User: How does a nanobody grip a mostly helical patch that mixes exposed hydrophobic side chains with charged ones? The target is a globin from Verrucomicrobiota.

Target: MPTRLEFSRRKDEPFENNATEPPSAALLAAQQVVPFVFNHYTGSAAYRQKINALATRTQVQARDVFDLHHLSHYAAAGRESPPELVEQAIGQLGLISFAMFQDQVVPFLPADLAAHYGTPEAWKTMSEKVWHDLMAALPPSSP

Starting nanobody: DVQLQASGGGSVQAGGSLRLSCVASQNILSNAVVGWYRQVPGSQRERVALIFGGLTDYAGSVEGRFTISRDNAKNSIYLQMNNLKPEDSAVYYCRALARYSYWGQGTQVTVSS

A model of the two together, with the target as the first chain:
Amino acid sequence: MPTRLEFSRRKDEPFENNATEPPSAALLAAQQVVPFVFNHYTGSAAYRQKINALATRTQVQARDVFDLHHLSHYAAAGRESPPELVEQAIGQLGLISFAMFQDQVVPFLPADLAAHYGTPEAWKTMSEKVWHDLMAALPPSSP
Amino acid sequence: DVQLQASGGGSVQAGGSLRLSCVASQNILSNAVVGWYRQVPGSQRERVALIFGGLTDYAGSVEGRFTISRDNAKNSIYLQMNNLKPEDSAVYYCRALARYSYWGQGTQVTVSS
């Protein structure tokens, strides 16, 4: 099965429902017919990719919390991520403050979204939802 | 270099209580997800409790009996363990999850029936 590295280097045809596989060589030759068929991520794959981004950044980004919140429909996909990666994402989440969110995200939102998310209360609700989703993605502790 | 020191373990009869403490060498605990893990020989470490801001998470086996807390002024976290059972016997480790994962050295808890 193709990997993400194979996808970026190889133009193989997708084989899975949630595949990130590249189009075939024949499809690339006809790219004018299917111009946007290069790499499609499912919402599940996007959620897992965002866990990885949050977990591995050398400097945390408040946008990762915003994105995970808006991908929360796919939060069950976090169970497919390595547990240690999910734990690292939880740790990195703890380093992100409302002040960082105000500085890094809110100024770039449309006015109505900036008004909605630009309060400490909205941030608290959003970050707590993301925390609960990530905790639910970990294997259960002893019941 | 961040160091965590866990203490407060010991031997107690079933039904008893213990309070574990963990102090950090730097003021890291106020900005981190922190918690307690435990391990019996031959098993993987088990997550016991985590604290993140005002939120807590507990293993099902300890919920209602254990309480995690944080004292930022003392750069410490605690685990109050009430109604202890023999199956709670383990080495308990504190952990801080930040940019890096830091572990304390552990403190032994032994609960006799």

Advisor: It has to cover the nonpolar surface without burying charges unpaired. Here the target presents Ile90, Gly91, Trp131 and Met135 alongside Glu87, Lys124 and Glu128. Every structure and outcome is computed rather than measured, with binding judged by scoring modelled interfaces. Numbering runs sequentially along each chain, not by an antibody scheme. Mutations are in the nanobody, and each mutant is built on and compared with the incumbent, the best design so far.

User: What does Arg95Phe do in CDR3?

Advisor: It is predicted to bind far worse. Arg95 forms a salt bridge with the target's Glu87, which phenylalanine cannot do, and the mutant has no reliably modelled binding position.

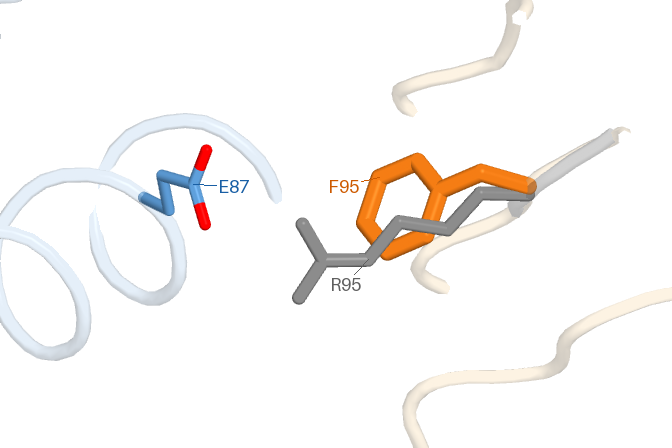
Arg95Phe overlaid on the earlier design's pose near Glu87, with the old side chain gray, the new one orange and target residues blue. These views use one predicted model apiece and draw its polar contacts as dashes; the text counts only contacts that most of the models share.

User: And Leu97Tyr, in the same loop?

Advisor: Predicted affinity decreases sharply. Leucine rests against the target's Glu87 and Gly91, while tyrosine keeps only Gly91. A glycine leaves the helix backbone exposed, and the large, rigid ring may fit that surface poorly.

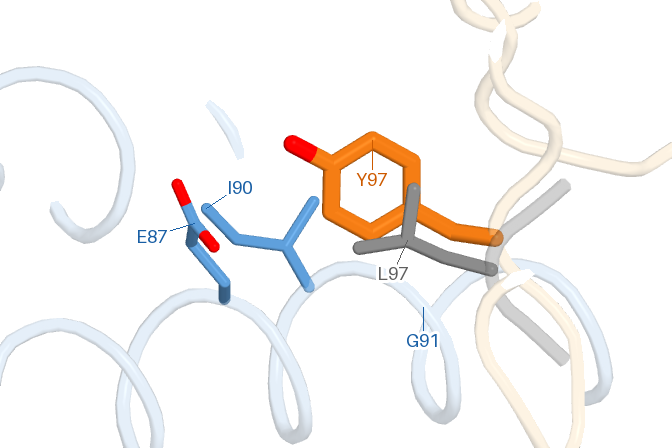
Leu97Tyr with the target's Glu87, Ile90 and Gly91.

User: What about Leu97Val?

Advisor: This mutant is far inferior by the score, and its placement is uncertain. Valine is shorter and branches next to the backbone, so it may not reproduce leucine's fit against the target's Glu87 and Gly91.

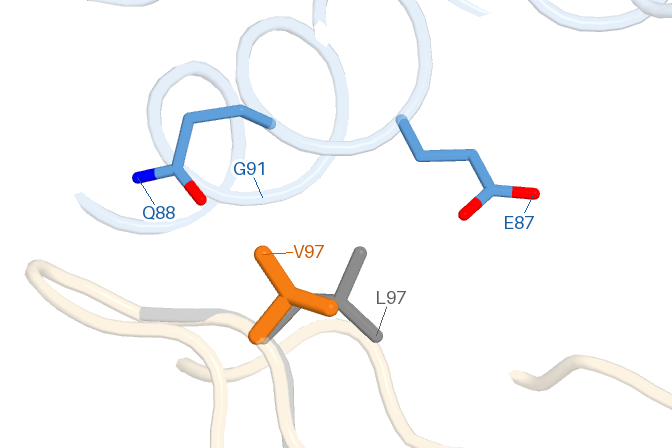
Leu97Val with the target's Glu87, Gln88 and Gly91.

User: How does Asp57Gln fare in CDR2?

Advisor: It is predicted to bind more weakly. Aspartate lies against the target's Trp131 and Met135, but glutamine touches only Met135. The shorter side chain probably sits better beside the tryptophan, though its charge could also matter.

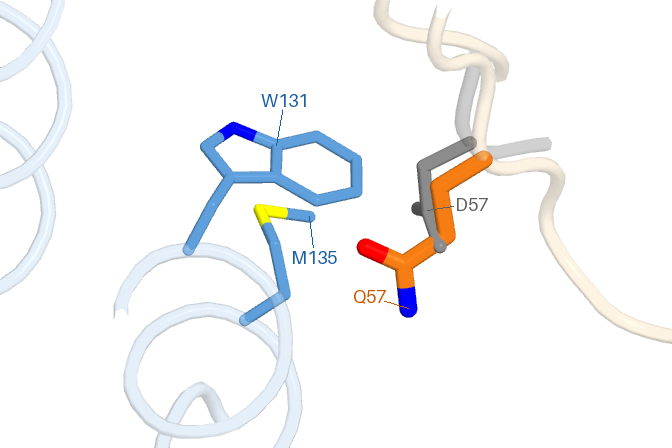
Asp57Gln with the target's Trp131 and Met135.

User: And Leu50Glu, also in CDR2?

Advisor: Predicted affinity decreases greatly. Leu50 makes a hydrophobic contact with the target's Met135, and with glutamate no dependable pose emerges. Burying a carboxylate against methionine would likely cost it water without supplying a partner.

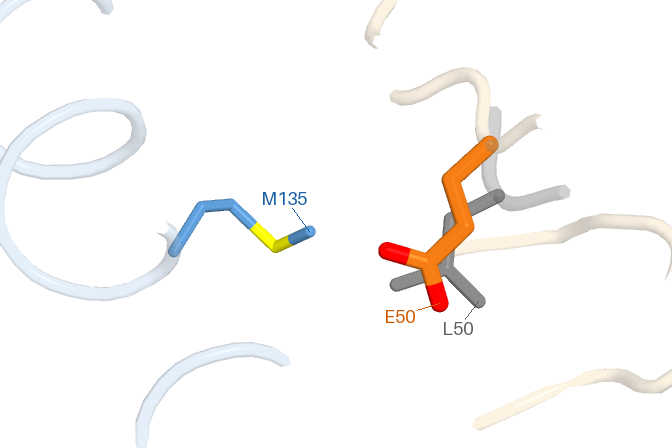
Leu50Glu with the target's Met135.

User: What happens with Thr56Leu?

Advisor: The mutant is predicted to bind worse. This CDR2 threonine only grazes the target's Trp131, and leucine makes no lasting contact. So small a change in contacts does not explain the result.

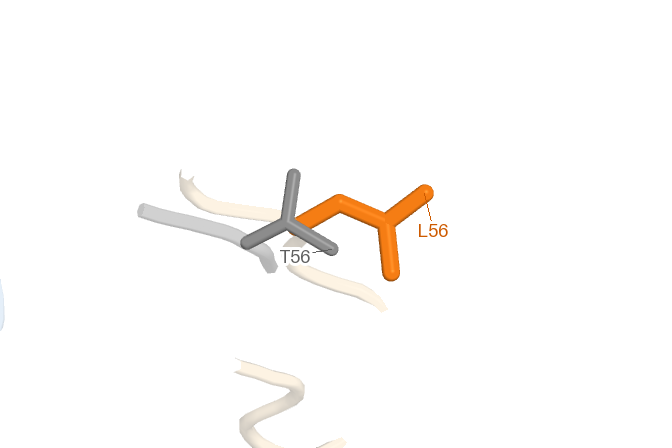
Thr56Leu, with no target residue near enough to draw.

User: Does Leu97Gly change things?

Advisor: Yes, it is inferior by the score. Glycine gives up the target's Glu87 and only brushes Gly91. The nanobody's Ala98 gains contact with Leu95, but its framework loses the Tyr37 hydrogen bond to Glu87 and the Arg47 contact with Met135. Since glycine suffers less than valine, size alone cannot explain this position.

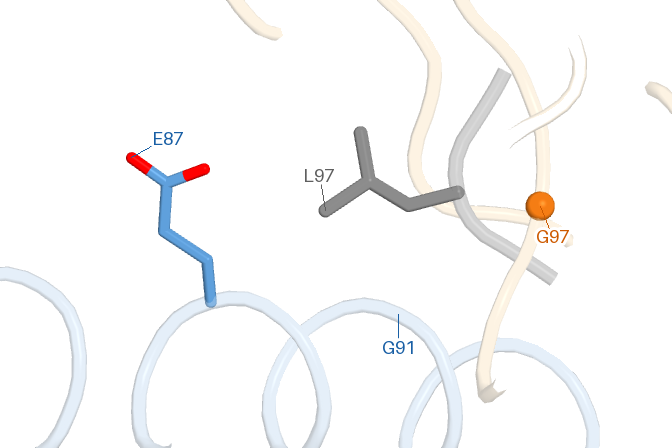
Leu97Gly with the target's Glu87 and Gly91.

User: What about Leu55His in CDR2?

Advisor: It is predicted to bind much more weakly. Histidine keeps leucine's contacts with the target's Glu128 and Trp131 and even adds a hydrogen bond to Glu128, while the nanobody's Tyr37 loses its bond to Glu87. The ring may be awkward to accommodate, and a new hydrogen bond guarantees nothing.

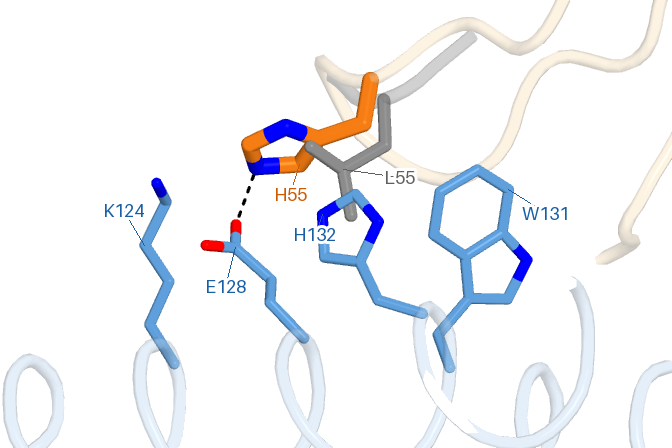
Leu55His with the target's Lys124, Glu128, Trp131 and His132.

User: And Leu50Ile?

Advisor: Predicted affinity decreases. Isoleucine loses the target's Met135 and only skims Trp131, and the nanobody's Tyr37 again lets go of Glu87. These side chains are isomers, so shape seems to matter here as well as hydrophobicity.

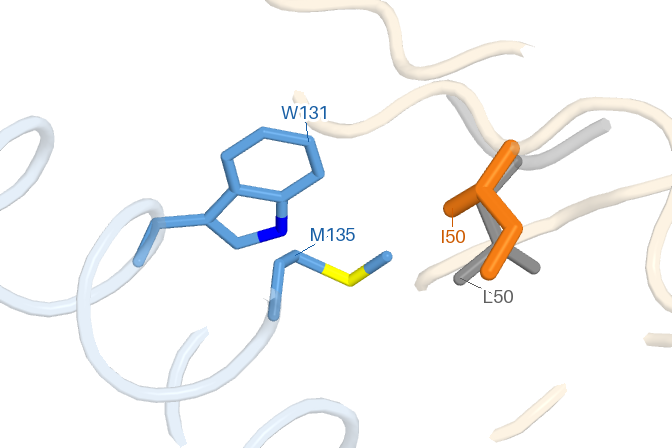
Leu50Ile with the target's Trp131 and Met135.

User: How does Thr56Asn compare?

Advisor: Predicted affinity is essentially unchanged, and the starting design remains the incumbent. Asparagine drops threonine's faint contact with the target's Trp131. Elsewhere, the nanobody's Leu55 reaches His132 and its Ala98 reaches Leu95, while its Tyr37 loses the bond to Glu87. Position 56 may simply prefer a polar residue facing solvent.

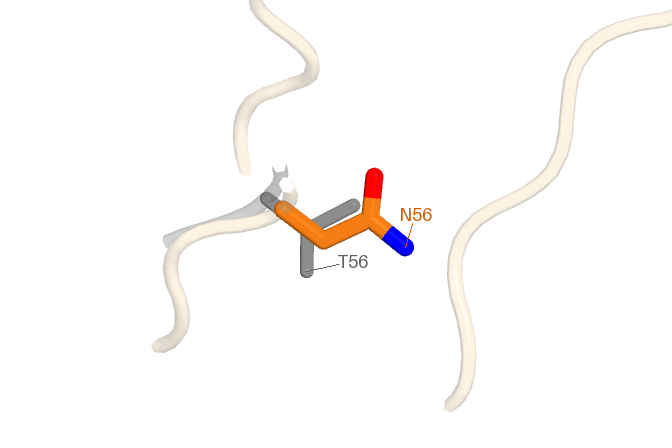
Thr56Asn, with no target residue within drawing range.

User: What does Arg95Leu do?

Advisor: It is predicted to bind far worse, with no trustworthy placement on the target. Like phenylalanine, leucine cannot form the salt bridge to the target's Glu87, which suggests that this charge pair anchors the nanobody.

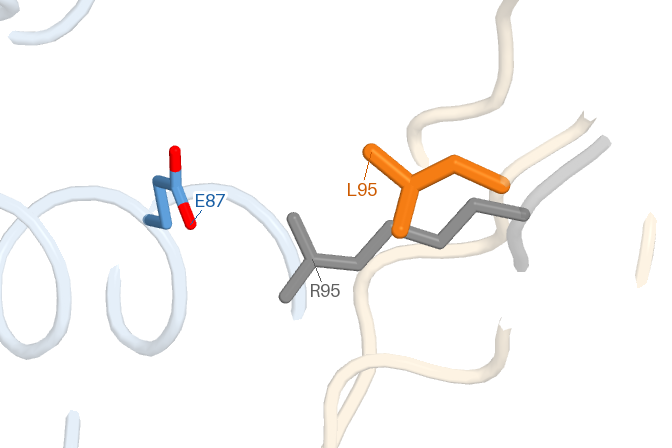
Arg95Leu with the target's Glu87.

User: And Gly54Ser in CDR2?

Advisor: This mutant is predicted to bind better and becomes the incumbent. Glycine has no consistent contact, whereas serine lightly meets the target's Lys124 and Glu128. The nanobody's Arg99 also gains contact with Gln92. A small polar group plausibly suits those charged neighbors, although the contacts are faint.

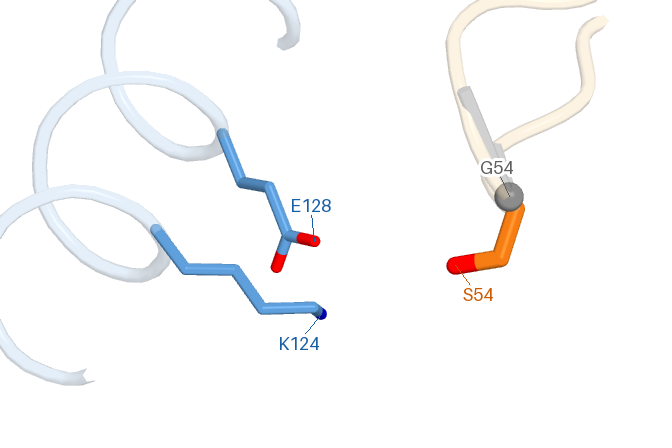
Gly54Ser with the target's Lys124 and Glu128.

User: What about Leu55Ala?

Advisor: Predicted affinity increases greatly, so the incumbent now carries Ser54 and Ala55. Alanine retains the target's Glu128 and Trp131 and adds His132. The nanobody's Phe52 gains Ser127 and Glu128, and its Ser54 now hydrogen-bonds to Lys124. Less bulk probably lets CDR2 settle against the helix, which also fits the histidine result. The gain comes despite lost hydrogen bonds from the nanobody's Tyr37 to Glu87 and Arg47 to Ser141, and the loss of its Arg99 contact with Gln92.

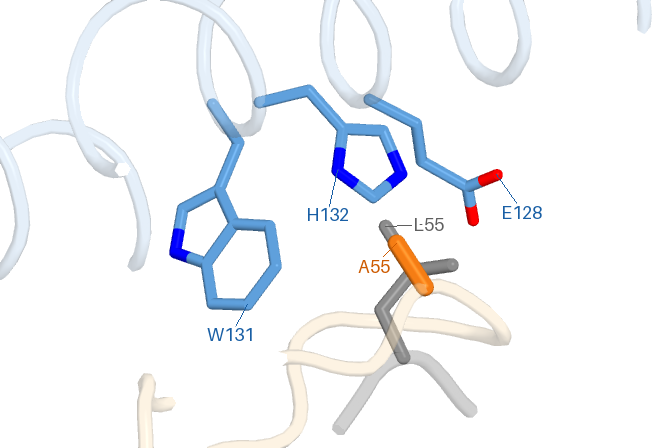
Leu55Ala with the target's Glu128, Trp131 and His132.

User: How does Leu97Ile fare?

Advisor: It is predicted to bind more weakly. Both side chains touch the target's Gly91, but the nanobody's Phe52 loses Gly94 and its Arg99 loses a backbone hydrogen bond to Gln88. Branching near the backbone may shift the loop, as it might with valine.

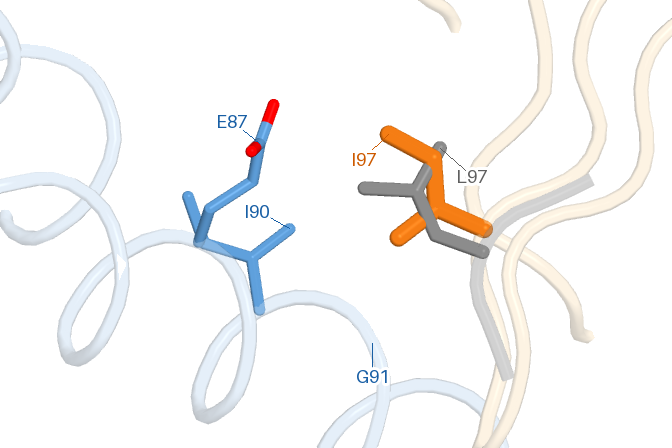
Leu97Ile with the target's Glu87, Ile90 and Gly91.

User: And Val33Thr in CDR1?

Advisor: It is superior by the score and joins Ser54 and Ala55 in the incumbent. Threonine keeps valine's contacts with the target's Ile90 and Trp131 and adds a hydrogen bond to Trp131. Their shapes are similar, so the hydroxyl probably gains a partner with little disruption. The nanobody's Leu97 gains Ile90 and its Arg99 gains Leu95, while its Arg47, Phe52 and Arg99 lose packing with Met135, Gly94 and Thr58, respectively.

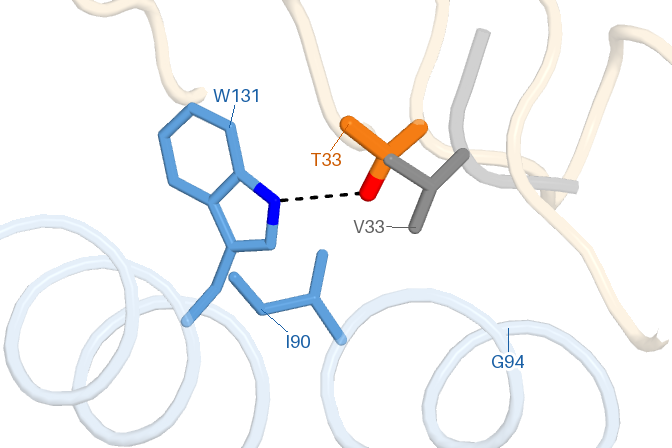
Val33Thr with the target's Ile90, Gly94 and Trp131.

User: What happens with Arg99Thr in CDR3?

Advisor: It is predicted to bind about as well, and the incumbent stays. Arginine's hydrogen bond to the backbone of the target's Thr58 disappears, as does its contact with Leu95. The bond from the nanobody's backbone to Gln88 survives, so the main chain may matter more than the side chain here.

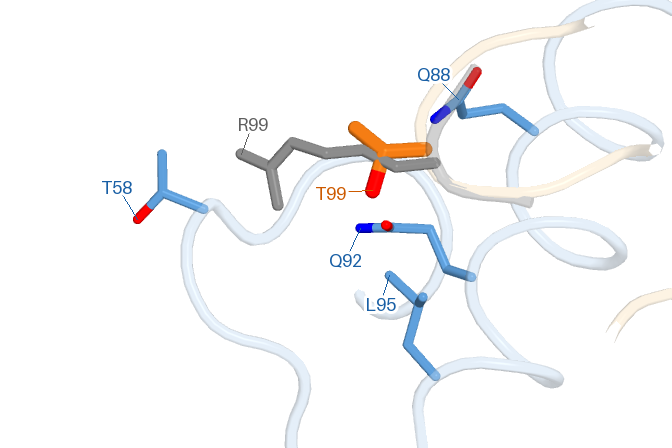
Arg99Thr with the target's Thr58, Gln88, Gln92 and Leu95.

User: And Ser54Asn?

Advisor: Predicted affinity holds about level, so serine stays. Asparagine touches the target's Lys124 without serine's hydrogen bond and preserves the backbone bond to Glu128. That Lys124 hydrogen bond therefore looks dispensable.

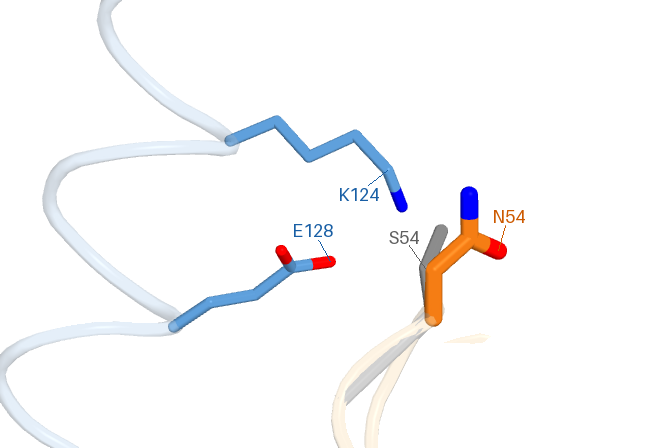
Ser54Asn with the target's Lys124 and Glu128.

User: Which design is best overall?

Advisor: The one combining Val33Thr, Gly54Ser and Leu55Ala. It is predicted to bind far better than the start, and its interface is confidently modelled.

Final nanobody: DVQLQASGGGSVQAGGSLRLSCVASQNILSNATVGWYRQVPGSQRERVALIFGSATDYAGSVEGRFTISRDNAKNSIYLQMNNLKPEDSAVYYCRALARYSYWGQGTQVTVSS

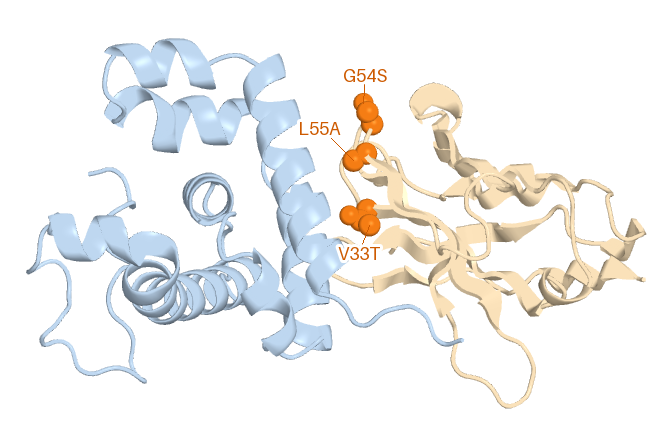
The final complex, with the target pale blue, the nanobody pale orange and the side chains that differ from the start as orange spheres.

User: So what does this target want from a binder?

Advisor: Along one target helix, the predictions favor the nanobody's Arg95 pairing with Glu87 and its Leu97 lying over Glu87, Ile90 and Gly91. Around the target's Trp131 and Met135, they favor Leu50 and the short Asp57, with Thr33 hydrogen-bonding to the tryptophan. Phe52 also lies against Trp131, though no mutant tests it. Near the target's Lys124 and Glu128, they favor a small polar residue at nanobody position 54 and a compact alanine at 55. Position 99 accepts arginine or threonine, and 56 accepts threonine or asparagine.

They disfavor hydrophobic replacements for Arg95, glutamate or isoleucine at 50, bulk at 55, leucine at 56, glutamine at 57 and every tested substitute for Leu97. Above all, they favor keeping the salt bridge and matching side-chain shape closely to the helices.